# Mutating a nanobody against a Turnera S-protein homolog

The target, an S-protein homolog from Turnera subulata: MNFFINHRSLLSLLALSLLLFTTTCSAKLLRVTMFNGRLRTAAMTVHCKSKINDLGPRKLKPAEEFQFEAEASTLYSCEFWLNEEESHLFDIYKPSRDKCATLGCNDNYFFWVLKQDGPCFMKWVNRDYQQICYPWN

The starting nanobody (VHH): QVQLVESGGGLVQAGGSLRLSCAASGIISSAVAFAWYRQDPGKQRALVARILPSNFVEYDDSVKGRFTISRDNAKNTVHLQMNSLKPEDTAVYYCNAFDYVVGTNYWGQGTQVTVSS

At the site, the target's strands present hydrophobic Phe35, Tyr109, Phe111, Val113 and Met122, along with polar Lys115 and Gln131. Its loops add Gly37, Leu39, Asn106, Asp107, Trp124 and the stretch from Arg127 to Tyr129.

Structures and binding outcomes here are a prediction model's plausible guesses, not measurements. Numbering is sequential along each chain and follows no antibody scheme. Each design mutates the parent sequence, the best nanobody so far, and is compared with it.

## 1. What do Tyr100Phe and Val101Glu do in CDR3?

Result: Predicted affinity is about unchanged, and the parent sequence stays. Phe100 keeps tyrosine's contacts with target Phe111, Val113 and Met122 but loses Phe35. Glu101 trades valine's packing against target Leu39 for a salt bridge to Arg40, so gains and losses may cancel.

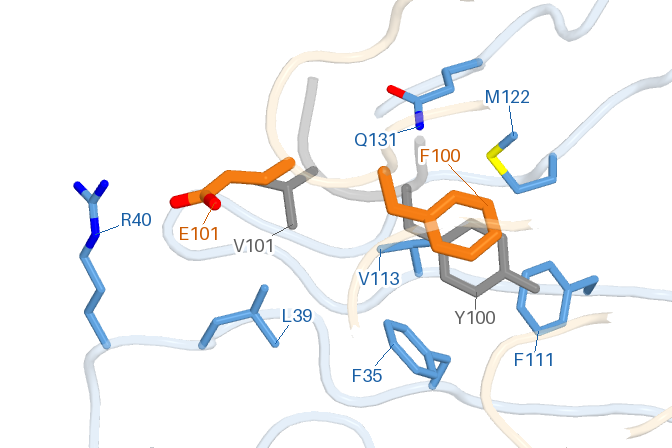
Tyr100Phe and Val101Glu, with old side chains gray, new ones orange, and target residues including Phe35, Arg40 and Phe111 blue. In every panel, a dashed line is a polar contact in that particular model; a bond that most other predictions lack is treated as absent in the text.

## 2. How do Ser30Met and Arg50Tyr fare?

Result: The modelled interaction gets much weaker. Ser30 in CDR1 only grazes the target, whereas Arg50 in CDR2 lies against target Tyr129 and hydrogen-bonds to it. Losing arginine may therefore matter more, but the mutant cannot be placed reliably.

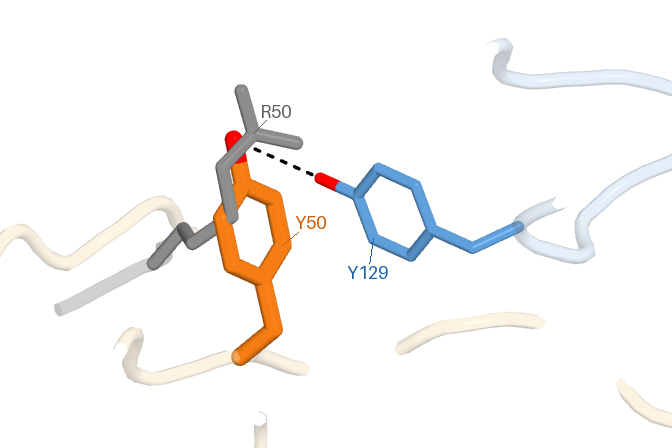
Arg50Tyr beside target Tyr129.

## 3. What if Ala31Ile accompanies Val101Glu?

Result: Predicted affinity increases greatly, and both mutations enter the parent sequence. Both positions give up packing against target Leu39, and neither new side chain makes much contact. Instead the nanobody shifts, bringing its Val32 onto target Phe35, Phe111 and Met122, while its Tyr100 leaves the latter two. This hydrophobic repacking may explain the gain. Glu101 also appears in design 1, but with another partner, so neither mutation is isolated.

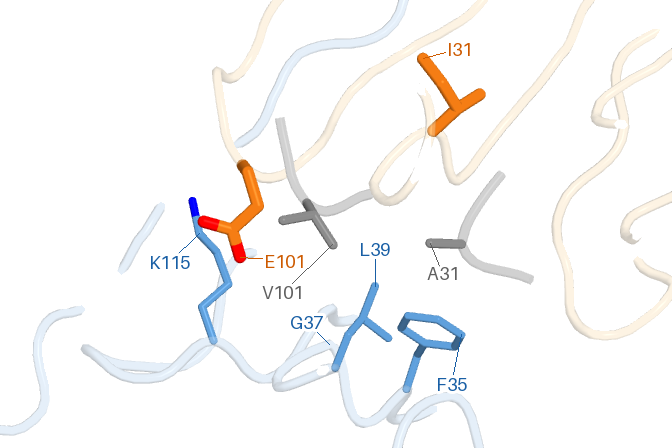
Ala31Ile and Val101Glu with target Phe35, Gly37, Leu39 and Lys115.

## 4. What follows from Phe34Ile and Phe56Ile?

Result: The design comes out behind in the prediction. Position 34 in CDR1 loses a faint contact with target Tyr129, while Ile56 in CDR2 still meets target Tyr109. Flat rings may fit here better than branched chains, though the contacts explain little.

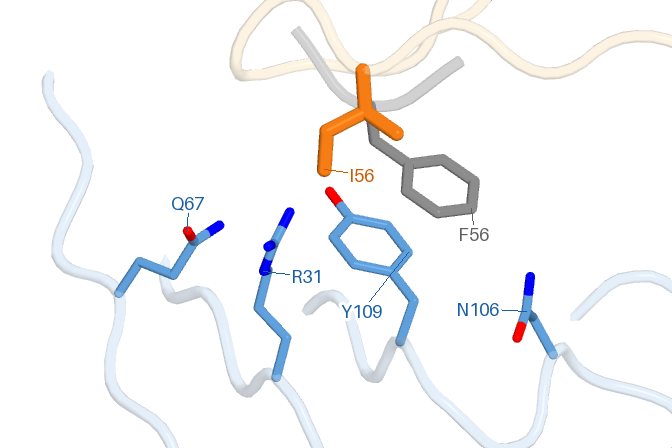
Phe56Ile near target Asn106 and Tyr109.

## 5. How do Ser29Arg and Leu52Asn affect the interface?

Result: They are predicted to impair binding. Arg29 engages target Leu39 more fully than serine does, but brings its positive charge near target Arg40. Leu52 lies against target Tyr109, Phe111 and Tyr129; asparagine keeps Tyr109 and hydrogen-bonds to Tyr129 but loses Phe111. Repulsion and reduced hydrophobic contact could both contribute.

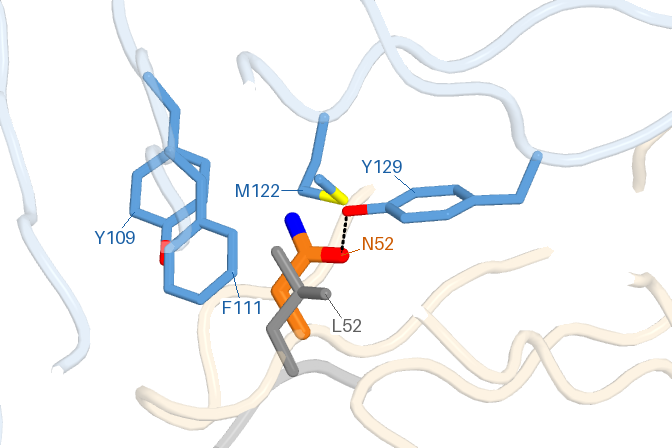
Leu52Asn among target Tyr109, Phe111 and Tyr129.

## 6. What happens with Ala33Gly and Pro53Ile?

Result: The modelled interaction gets stronger, and this becomes the parent sequence. Gly33 in CDR1 largely releases target Tyr129, and Ile53 in CDR2 keeps proline's contact with target Phe35 but not Phe111. Nearby, binder Ser54 reaches Phe111, and binder Arg50 and Leu52 engage target Trp124. Removing a methyl group and a rigid proline may let the loops settle closer.

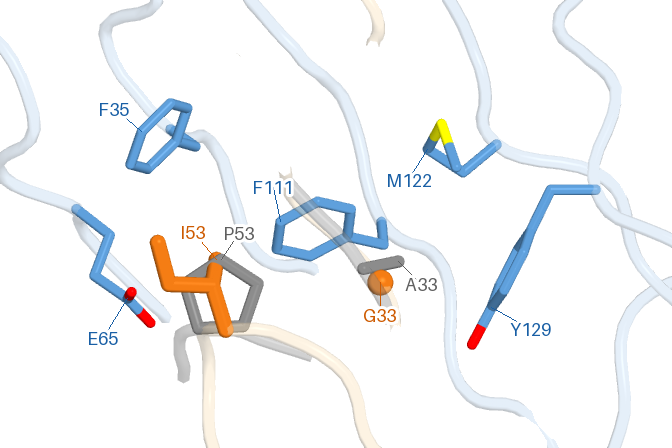
Ala33Gly and Pro53Ile with target Phe35, Phe111 and Tyr129.

## 7. Where do Ile53Val and Phe98Leu lead?

Result: Predicted affinity decreases sharply. Val53 still touches target Phe35. In CDR3, Phe98 spans target Met122, Tyr129, Gln130 and Gln131, whereas leucine meets only Trp124 and Tyr129. The missing broad ring is a plausible cause.

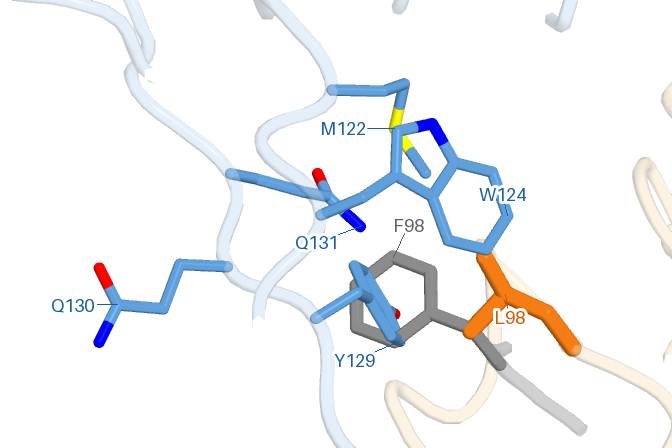
Phe98Leu with target Met122, Trp124, Tyr129 and Gln131.

## 8. What about Ser54Gly with Phe98Tyr?

Result: This design is far inferior by the score. Glycine gives up serine's hydrogen bond to target Tyr109 and its contact with Phe111, and may loosen CDR2. Tyr98 keeps target Met122 and Tyr129 and hydrogen-bonds to Gln131, but leaves Gln130.

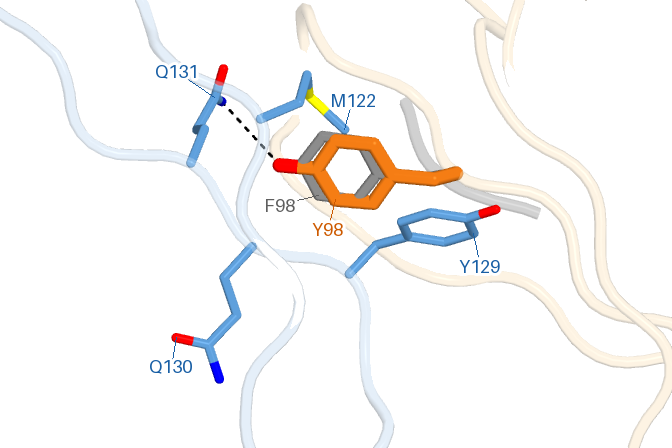
Phe98Tyr with target Met122, Tyr129, Gln130 and Gln131.

## 9. What is the effect of Val32Ser and Asn105Tyr?

Result: They are predicted to impair binding severely. Val32 rests against target Phe35, Val113 and Met122, a greasy surface unlikely to suit serine. Asn105 in CDR3 hydrogen-bonds to target Asp128 and the Tyr129 backbone, which bulky tyrosine may be unable to do. The mutant's placement is too uncertain to check either idea.

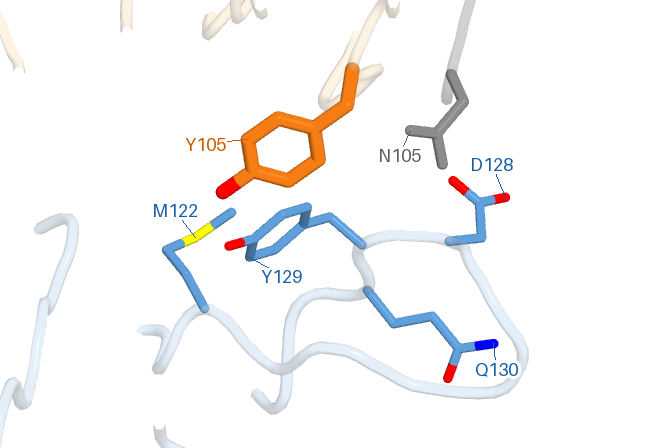
Asn105Tyr near target Asp128 and Tyr129.

## 10. How do Val32His and Asn105His compare?

Result: The design falls far behind the parent sequence in the prediction. As the nanobody shifts, His32 keeps target Phe35 but exchanges Val113 and Met122 for Gly37 and Leu39. His105 makes no lasting contact in place of asparagine's hydrogen bonds. Both positions may need their compact side chains.

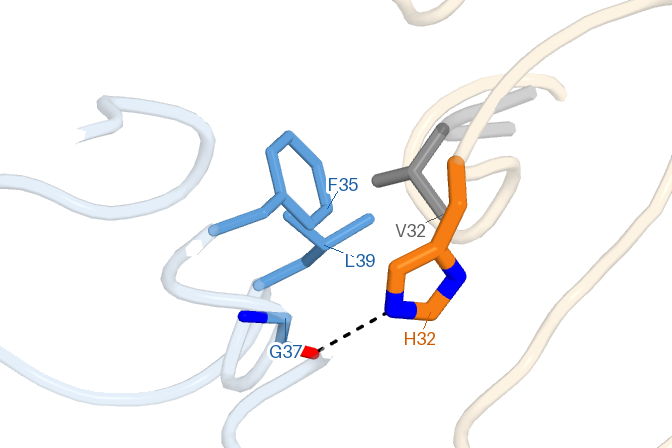
Val32His with target Phe35, Gly37 and Leu39, the old binder overlaid on the new pose.

## 11. What comes of Leu52Phe and Tyr100Trp?

Result: The modelled interaction gets far weaker. Phe52 retains target Tyr109 and Phe111 but loses Trp124 and Tyr129. Trp100 adds target Leu39 but lacks tyrosine's hydrogen bond to the Gly37 backbone. Hydrogen bonds to target Arg127 and Tyr129 also disappear elsewhere, suggesting that the larger rings disturb the wider fit.

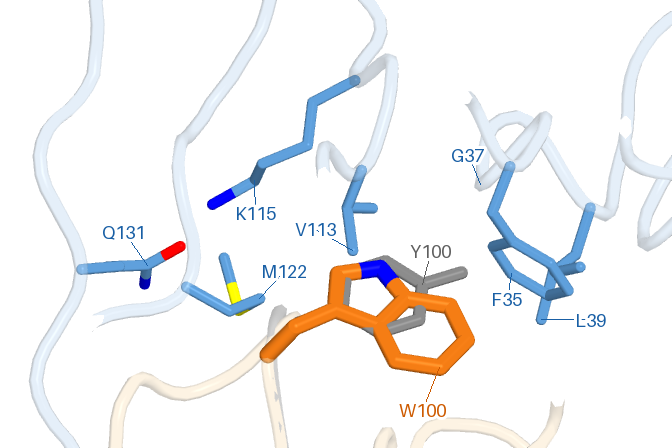
Tyr100Trp with target Phe35, Gly37, Leu39 and Val113.

## 12. What if Leu52Phe is paired with Asn96Ser?

Result: Predicted affinity decreases. Position 96 in CDR3 loses only a glancing contact with target Tyr129. Phe52 keeps Tyr129 this time but again misses target Trp124, as do binder Arg50 and Phe56. Leucine may simply fit this aromatic cluster better.

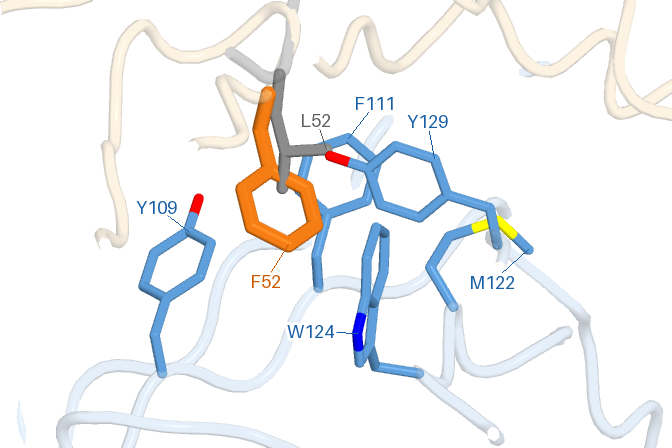
Leu52Phe among target Tyr109, Phe111, Trp124 and Tyr129.

## 13. What do Glu58Asn and Phe98Tyr change?

Result: The design is inferior by the score. Asn58 in CDR2 keeps glutamate's hydrogen bond to target Asn106 but swaps Trp124 for Asp107. Tyr98 again bonds to target Gln131 and leaves Gln130. The new bonds apparently fail to offset the losses, which include bonds elsewhere to the target backbone at Trp124 and Arg127.

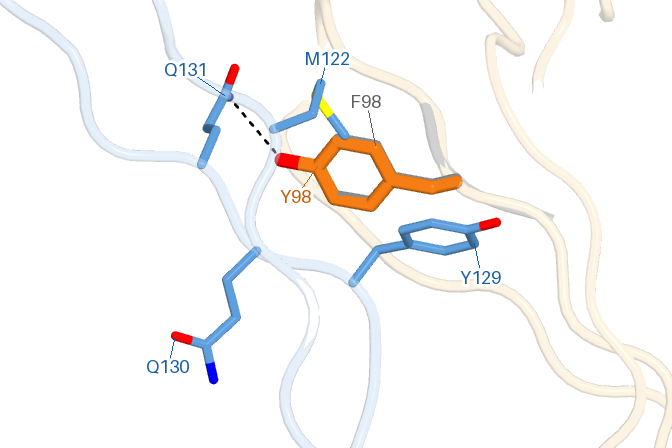
Phe98Tyr beside target Met122, Tyr129 and Gln131.

## 14. How does the nanobody respond to Gly33Val and Tyr100Ile?

Result: It comes out behind in the prediction. Val33 reaches target Phe111, where glycine only brushes Tyr129. Ile100 keeps target Phe35, Gly37 and Val113 but loses the hydrogen bonds to Gly37 and Gln131. The nanobody also docks differently, making the cause hard to assign.

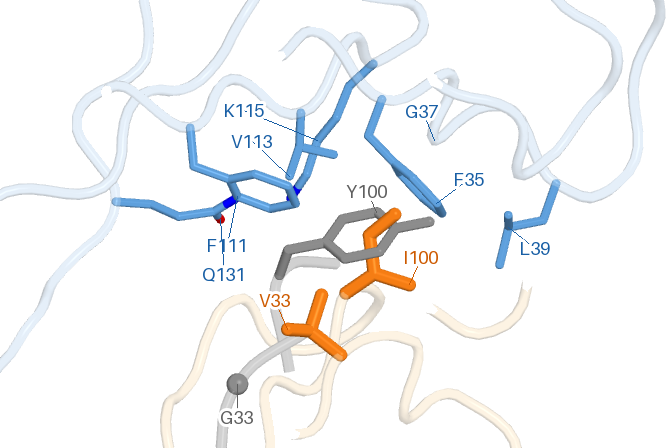
Gly33Val and Tyr100Ile with target Phe35, Gly37, Phe111 and Val113.

## 15. What happens with Leu52Tyr and Tyr100His?

Result: The pair is predicted to impair binding. Tyr52 loses leucine's contacts with target Trp124 and Tyr129. His100 preserves its backbone's hydrogen bonds but loses target Phe35 and the bond to Gly37, perhaps because histidine is shorter than tyrosine.

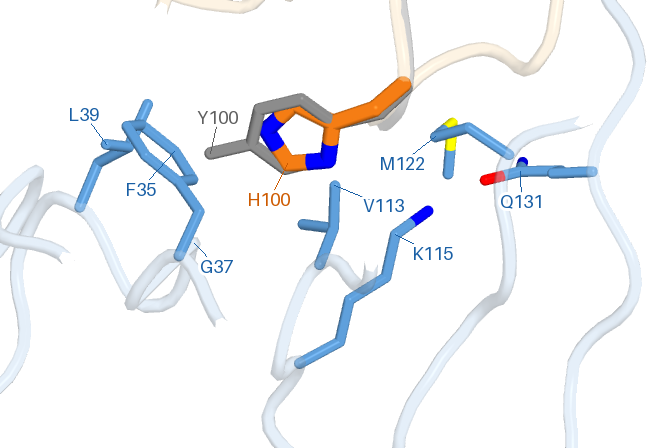
Tyr100His with target Phe35, Gly37, Val113 and Lys115.

## Which design leads overall?

Design 6, carrying Ala31Ile, Ala33Gly, Pro53Ile and Val101Glu, comes out far ahead of the start in the prediction, with a confidently modelled interface.

Its sequence: QVQLVESGGGLVQAGGSLRLSCAASGIISSIVGFAWYRQDPGKQRALVARILISNFVEYDDSVKGRFTISRDNAKNTVHLQMNSLKPEDTAVYYCNAFDYEVGTNYWGQGTQVTVSS

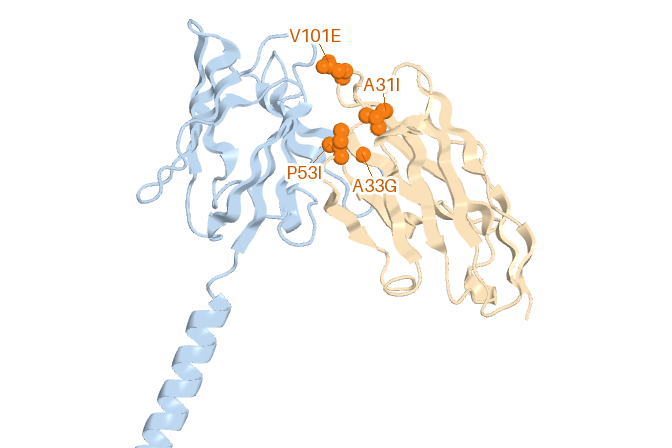
The final complex, with the target pale blue, the nanobody pale orange and mutated side chains as orange spheres.

## What does this target want from a binder?

The predictions favor compact hydrophobic side chains at binder Val32 and Leu52, covering the target's patches around Phe35 and Phe111. They favor aromatic ones at binder Phe98, against target Met122 and Tyr129, and at binder Tyr100, which lies on target Phe35 and Val113 and hydrogen-bonds to Gly37.

Around this core, they favor polar side chains at binder Arg50, Ser54, Glu58 and Asn105, which together hydrogen-bond to target Asn106, Tyr109, Trp124, Asp128 and Tyr129. The retained mutations make little direct contact and appear to help by repositioning their neighbors.

Designs fare worse in the predictions with rings or asparagine at binder position 52, polar residues at 32, or replacements for Arg50, Phe98 or Asn105. In the final pose, the same holds for replacing Tyr100. Because every design changes two residues, each of these preferences remains an inference.